Redesigning a minibinder against a hydrogenase maturation protease

The starting design was a 90-residue helical minibinder that lay with its third and fourth helices against a hydrogenase maturation protease from Acidobacteriota. All structures and outcomes here were computed rather than measured, and may not reflect real binding.

Target sequence: MHPRSRLPPPGPGRLAARVLCLGNELLADDALGAAVAAELERLGPEGVEVVFTPLTGFYLLEHLLDTPRLVVVDTIVSGAAPPGTIRTFREEDVQTPPGGSPHYVGLFEALAAARALGLAAPGEITLLAVEAADCSTVGGAMHPAVKAALPQVVRRVLNLLNGAGG

Starting binder sequence: QKKKKDNIELIEALLKIVKKEKKGGKDDPDDADKLWKEFFKAFDENGNPKLGKLFFKFFGENGDDFDEVLDKMAKILEKLLKRLKKALKQ

A model of the two together, with the target as the first chain:
């Protein structure tokens, strides 16, 4: 892959990008990832695979591979911003991941392992982290501000997919 | 290509260690220590001690039952082996 170039159009059977949405549908605001995945699947962006999973760590490994670009969507409970606030982190920004999310713990370790083993890891990774109020109440409702952020999260994912090579 | 073969041999060695420990079948704290000593030796001989530290961080520093850890490790190692062999053929 040429550095700093736009991603090529997908060839037959190849992805241009994957959107990996993390979370657990049963845990209040942690359901945001499933909602983002459902909306992205409905929109059907060409050459993009959308995945929702509650898996963490090395169990994410298969979802990290065989895509040139990866956009990860997750929730955090950091207290650093109001619920519904969206923050974007590039791989180089996440040497010390922000606290408050159990889901991407081990993500970058699994990625490092994939690269060390010579597997087909993505050349570009972006994390979209959405501030949540509650990711632990079983059966809890999504906070209104987190729910209201859903269209903006989807829009930011689509913008990343269109502009990340530039 | 030589690196990919070396990594296949590493993963095969790790799987052998995991399968041996699964046959032992006891929740003995010394079993976990023995497994990790063998793992770190294998990673060291491969020239990849950082990878050994990554495996330990994910599997060795959690509260999971040792039998559950062994099952999870085996599944991941088998998937890695499949992918490494596929990559070697390419």
């Amino acid at each position: 892959m040429h550095p700093r170039s736009r991603l090529p159009p997908p060839g037959p059977g190849r992805l241009a990008a994957r959107v990996l949405c993390l979370g657990n549908e049963l845990l209040a605001d942690d359901a945001l990832g499933a909602a983002v995945a459902a909306e992205l699947e409905r929109l059907g962006p060409e050459g993009v695979e959308v995945v929702f999973t509650p898996l963490t760590g090395f169990y994410l490994l298969e979802h990290l591979l065989d895509t040139p670009r990866l956009v990860v969507v997750d929730t955090i409970v950091s207290g650093a911003a109001p619920p519904g606030t969206i923050r974007t982190f590039r791989e180089e920004d996440v040497q010390t991941p922000p606290g408050g999310s159990p889901h991407y713990v081990g993500l970058f370790e699994a990625l490092a392992a994939a690269r060390a083993l010579g597997l087909a890891a993505p050349g570009e990774i972006t994390l979209l982290a959405v501030e949540a109020a509650d990711c632990s109440t079983v059966g809890g409702a999504m906070h209104p501000a987190v729910k209201a952020a859903l269209p903006q999260v989807v829009r930011r994912v689509l913008n990343l997919l269109n502009g990340a090579g530039g | 290509q030589k690196k990919k073969k070396d990594n296949i041999e590493l993963i095969e060695a790790l799987l052998k260690i995991v399968k041996k420990e699964k046959k032992g079948g006891k929740d003995d704290p010394d079993d976990a220590d023995k497994l990790w000593k063998e793992f770190f030796k294998a990673f060291d001989e491969n020239g990849n001690p950082k990878l050994g530290k990554l495996f330990f961080k994910f599997f060795g520093e959690n509260g999971d039952d040792f039998d559950e850890v062994l099952d999870k490790m085996a599944k991941i190692l088998e998937k890695l082996l499949k992918r490494l062999k596929k990559a070697l053929k390419q």

Binder helix 3 ran from the target's Phe58 and Tyr59 to the target helix bearing Glu109, Ala112, Ala113 and Leu117. Helix 4 shared those aromatic residues and also covered the target's Leu61, Leu65, Leu117 and Leu119. Salt bridges joined binder Lys57 to target Glu109, and binder Arg83 to target Asp66.

1. The first mutant carried N7L and I76E. Binder Asn7 had rested on target Leu117, and Ile76 on target Phe58 and Tyr59. Grafting these edits onto the parent, meaning the best design so far, greatly loosened its predicted grip. No reliable pose emerged. Burying a carboxylate against aromatic rings may have been costly, though either edit could have been responsible.

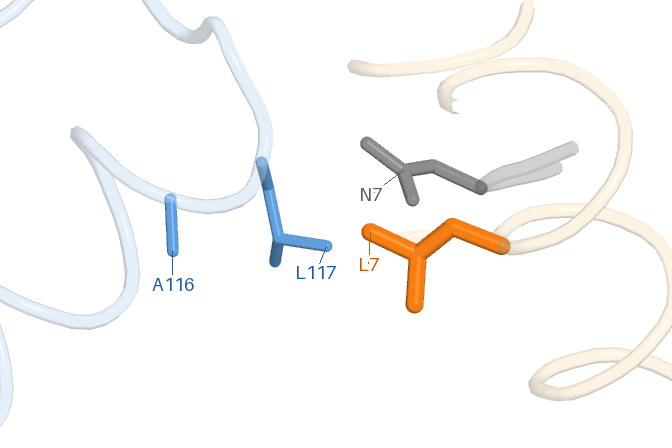
N7L overlaid on the parent's pose near target Ala116 and Leu117, with the old side chain gray, the new one orange and target residues blue. These views use one predicted model apiece and draw its polar contacts as dashes; the description keeps to bonds found in a majority of the models.

2. F55Q and K72E replaced the binder's Phe55, which touched target Phe58, and its Lys72, which lay along target Tyr59. For this pair, predicted binding was far lower, and the binder's placement became uncertain. Glutamine may have been too polar to stand in for the ring, but the edits were not separated.

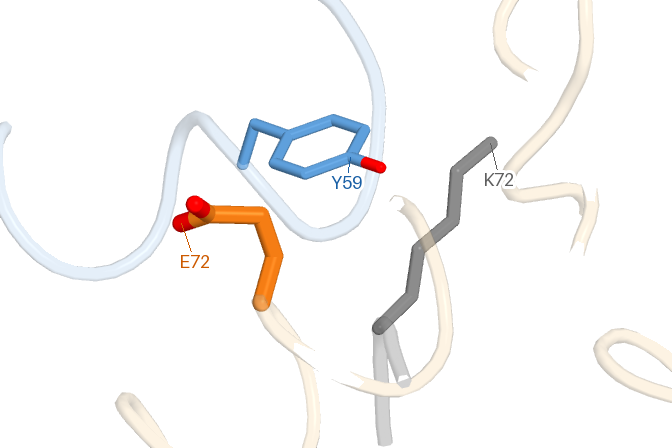
K72E beside target Tyr59.

3. K22R and F55L changed binder Lys22, which had no lasting target contact, and again the ring facing target Phe58. This was probably a much worse binder, by the prediction, and it had no dependable pose. Since position 22 lay off the interface, I suspect leucine was a poor substitute for the larger, flat ring.

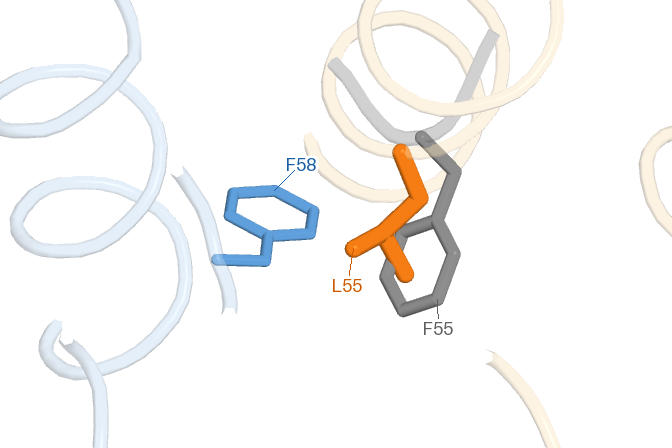
F55L next to target Phe58.

4. Consider K57M with L80F. Binder Lys57 had paired with target Glu109, while Leu80 nestled against target Leu61 and Leu117. Relative to the parent, predicted affinity was lowered, and the new contacts could not be read reliably. Losing the salt bridge or crowding the leucines could each explain this.

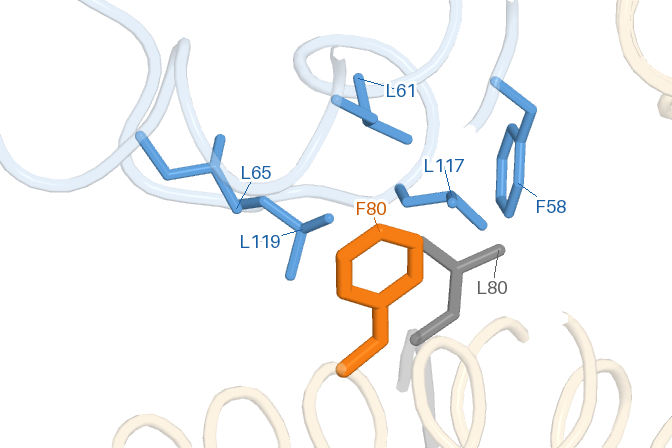
L80F among target Phe58, Leu61, Leu65, Leu117 and Leu119.

5. F59M and K79E altered binder Phe59, another partner of target Phe58, and binder Lys79, which grazed target Glu62. Adding them to the parent weakened its modelled hold severely, leaving no well-defined complex. Lost aromatic packing and repulsion between neighbouring glutamates were both plausible causes.

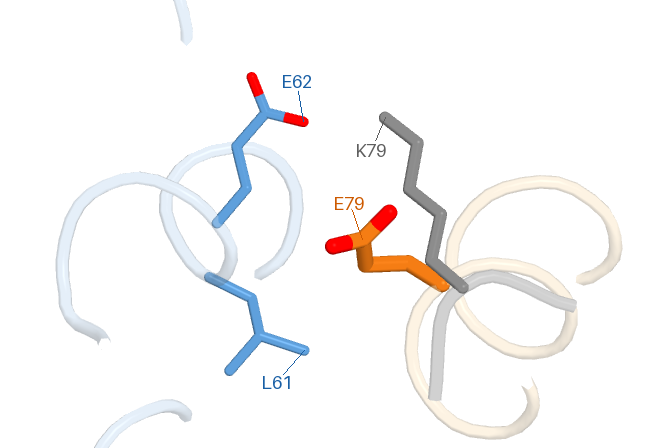
K79E near target Leu61 and Glu62.

6. L54N and I76M changed binder Leu54, which covered target Glu109, Ala112 and Ala113, and binder Ile76, beside target Phe58 and Tyr59. For this mutant, computed binding was far lower, with no trustworthy pose. Small alanines leave a nonpolar surface that probably suited leucine better than asparagine, although the methionine may also have contributed.

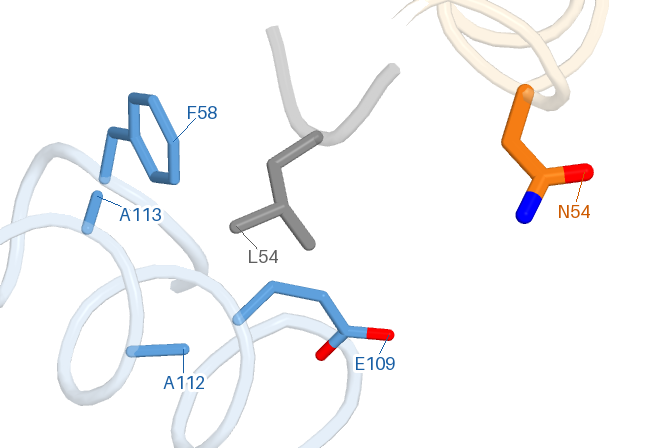
L54N overlaid on the parent's pose, with target Phe58, Glu109, Ala112 and Ala113.

7. N48D and F58R edited binder Asn48, a loop residue brushing target Ala116, and the binder's own Phe58, which lay over target Gly57, Phe58 and Tyr59. The prediction marked this as probably a much poorer binder and could not place it securely. Arginine's charge was presumably hard to accommodate where a ring had been.

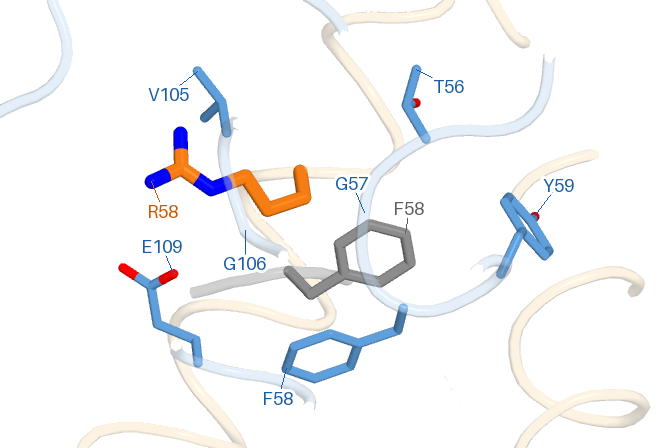
Binder edit F58R near target Gly57, Phe58, Tyr59 and Glu109.

8. Take F58Y with K79F, replacing the same ring over target Gly57 to Tyr59 and the lysine skimming target Glu62. Predicted affinity was raised greatly, and this mutant became the parent. Binder Tyr58 hydrogen-bonded to the backbone of target Phe58, while binder Phe79 settled against target Leu61, Glu62 and Leu65. Either could have helped: tyrosine added a hydroxyl without sacrificing the ring, and phenylalanine covered nonpolar surface that lysine had missed.

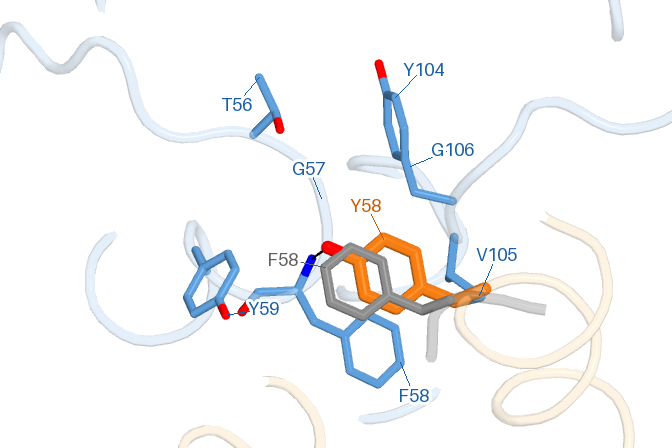
Binder edit F58Y with target Gly57, Phe58, Tyr59, Val105 and Gly106.

9. N62L and I76S changed binder Asn62, in a loop without persistent target contact, and the isoleucine against target Phe58 and Tyr59. Grafting them onto the new parent greatly loosened its predicted grip. Binder Ser76 kept only target Phe58, which Leu62 scarcely reached. Binder Phe55 moved from target Phe58 to Leu117, and binder Tyr58 picked up target Ala110, suggesting an unfavourable shift of helix 3.

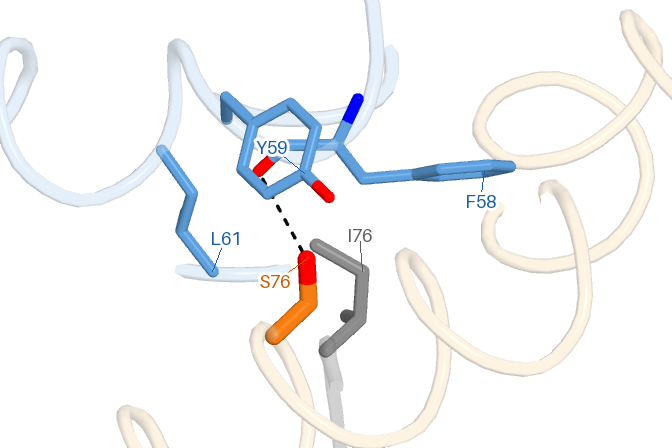
I76S facing target Phe58, Tyr59 and Leu61.

10. F59M and L84F replaced binder Phe59, on target Phe58, and binder Leu84, on target Leu117 and Leu119. For these edits, expected binding was far lower, and no convincing pose remained. Both mutants containing F59M had fared badly, which suggested that this ring mattered, though extra bulk at 84 could also have hurt.

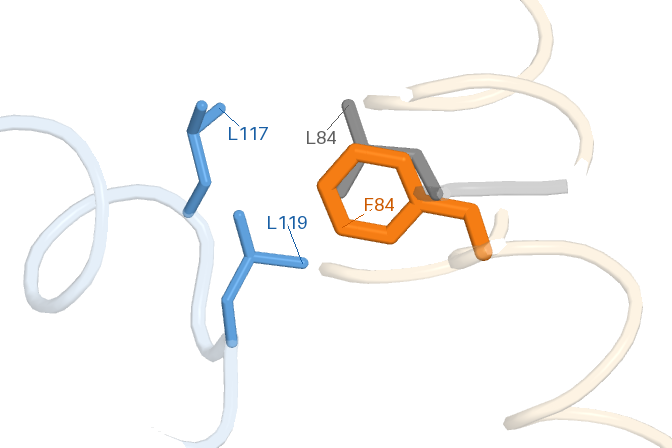
L84F beside target Leu117 and Leu119.

11. K72E and K75V replaced two binder lysines that both leaned on target Tyr59. The model indicated a probably better binder, and both edits were carried forward. Glu72 and Val75 still met that tyrosine, and binder Leu51 gained target Ala116. Valine may have offered the ring a firmer nonpolar surface, but the contacts changed too little to say. Evidently K72E, also present in mutant 2, was acceptable in this setting.

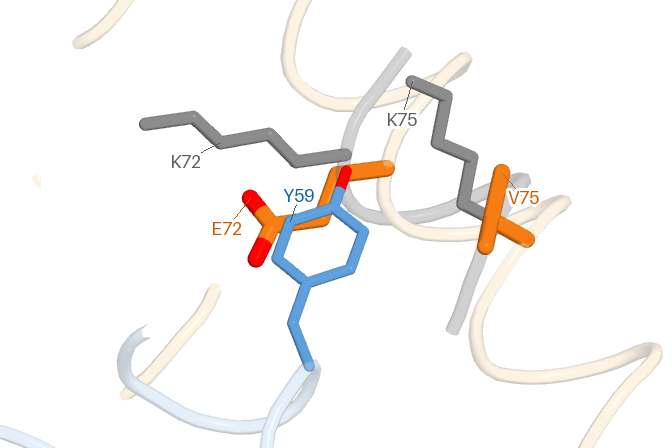
K72E and K75V around target Tyr59.

12. Consider N7Q with F55M. In this parent, binder Asn7 touched target Leu117 and hydrogen-bonded to its backbone, while binder Phe55 only brushed target Ala113. Predicted affinity was lowered. Gln7 kept the packing without the bond, and Met55 found no steady partner. Binder Leu51 also left target Ala116, and binder Tyr58 lost its bond to the target backbone. The longer amide may have fitted poorly, or Phe55 may have been bracing its neighbours.

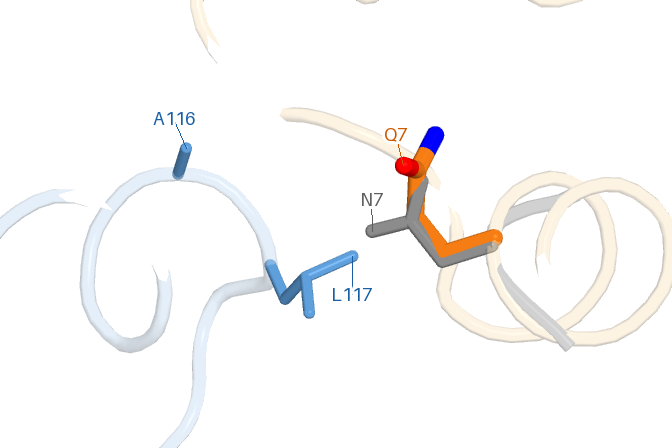
N7Q near target Ala116 and Leu117.

13. L54I and L88D changed the binder leucine over target Glu109, Ala112 and Ala113, and another with no regular target contact. Putting them into the parent left its predicted grip about the same, and they were not kept. Ile54 met the same residues and Asp88 stayed clear, so a similarly sized hydrocarbon seemed sufficient at 54.

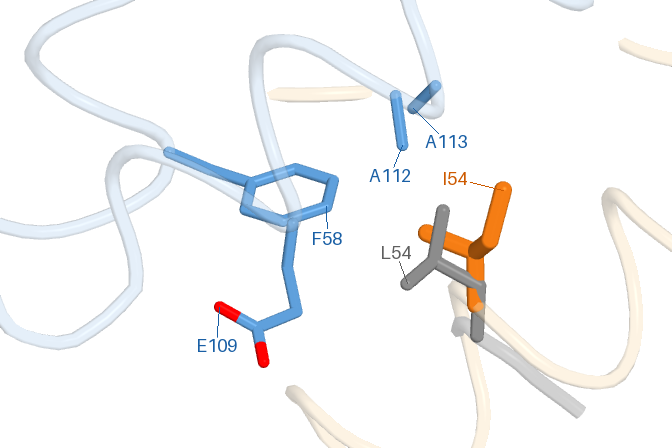
L54I with target Phe58, Glu109, Ala112 and Ala113.

14. L51K and L54K replaced binder Leu51, on target Ala113, Ala116 and Leu117, and binder Leu54, on target Glu109, Ala112 and Ala113. For this pair, modelled binding was far lower, and the binder found no settled position. Burying charges on that largely nonpolar face probably cost more than the nearby glutamate could repay.

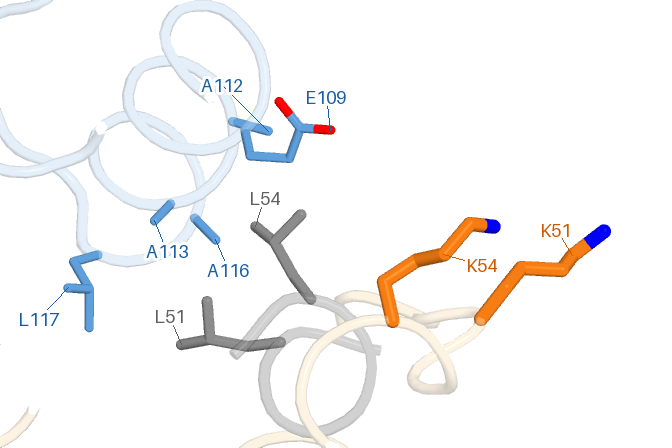
L51K and L54K overlaid on the parent's pose, along target Glu109, Ala112, Ala113, Ala116 and Leu117.

15. I76S and A87K changed binder Ile76, still against target Phe58 and Tyr59, and binder Ala87, which had no stable contact. This was predicted to be a better binder, and it became the parent. Lys87 hydrogen-bonded to the backbone of target Gly118. Ser76 touched target Phe58, and binder Glu72 now reached that residue and bonded to its backbone in place of binder Tyr58, which gained target Glu109. Binder Leu51 and Arg83 released target Ala116 and Leu65, respectively. Serine perhaps made room for Glu72, which mutant 9 had lacked, but the accompanying edit differed too.

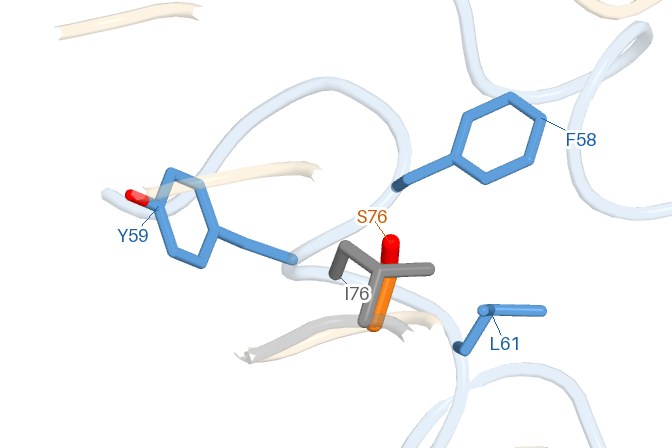
I76S beside target Phe58, Tyr59 and Leu61.

16. Take E72V with L80W. Binder Glu72 had packed against and hydrogen-bonded with target Phe58 and Tyr59, and binder Leu80 had touched target Leu61 and Leu117. Relative to the parent, predicted affinity fell sharply. Val72 kept only its packing against target Phe58, while Trp80 added target Leu119. Binder Phe55 traded target Phe58 for Ala113, binder Tyr58 traded target Gly57 and Gly106 for Ala110, and binder Asn62 met target Val105. Lost hydrogen bonds, the bulky indole or both probably displaced the binder.

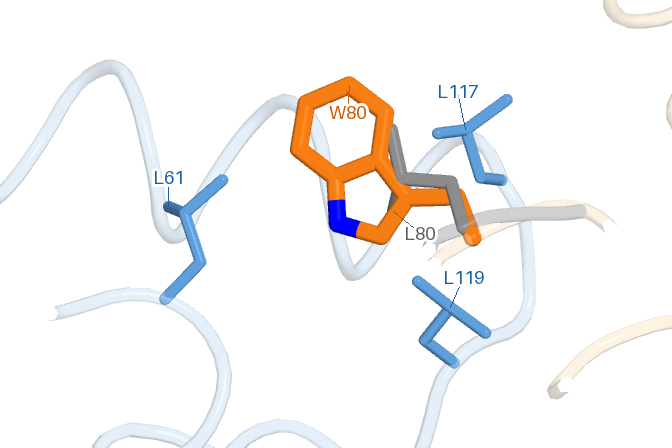
L80W among target Leu61, Leu117 and Leu119.

The best design was mutant 15, carrying F58Y, K72E, K75V, I76S, K79F and A87K. It had a confidently modelled interface and was predicted to bind far better than the start.

Final binder sequence: QKKKKDNIELIEALLKIVKKEKKGGKDDPDDADKLWKEFFKAFDENGNPKLGKLFFKYFGENGDDFDEVLDEMAVSLEFLLKRLKKKLKQ

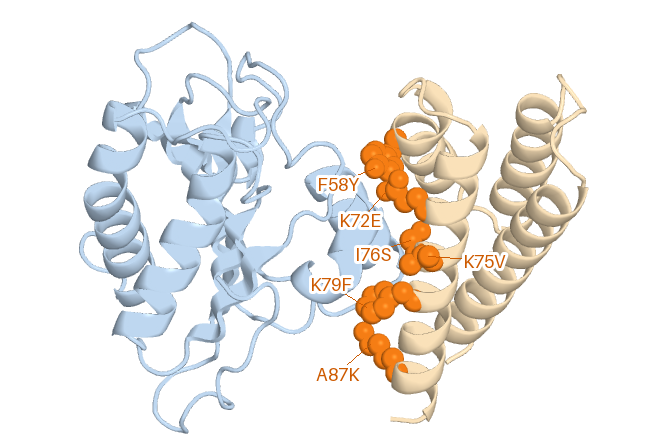
The final complex, with the target pale blue, the binder pale orange and side chains that differ from the start as orange spheres.

The predictions favored a closely fitted hydrophobic interface supported by hydrogen bonds to the target's backbone. On the binder, that meant aliphatic side chains at 51 and 54 against the target's alanine-rich helix, and aromatic rings at 55, 58 and 59 around target Phe58, with tyrosine at 58. Binder Val75 met target Tyr59, while binder Phe79, Leu80 and Leu84 covered the target's leucines. The favored polar groups were binder Asn7, Glu72 and Lys87 for backbone bonds, and Lys57 and Arg83 opposite the target's acidic residues. Serine at 76 was favored only in the company of Glu72 and Lys87.

The predictions argued against charge at binder positions 51, 54, 58 and 76, a polar residue at 54, giving up the rings at 55 or 59, and aromatic bulk at 80 or 84. Because every mutant carried two edits, each of these single-position preferences remains an inference.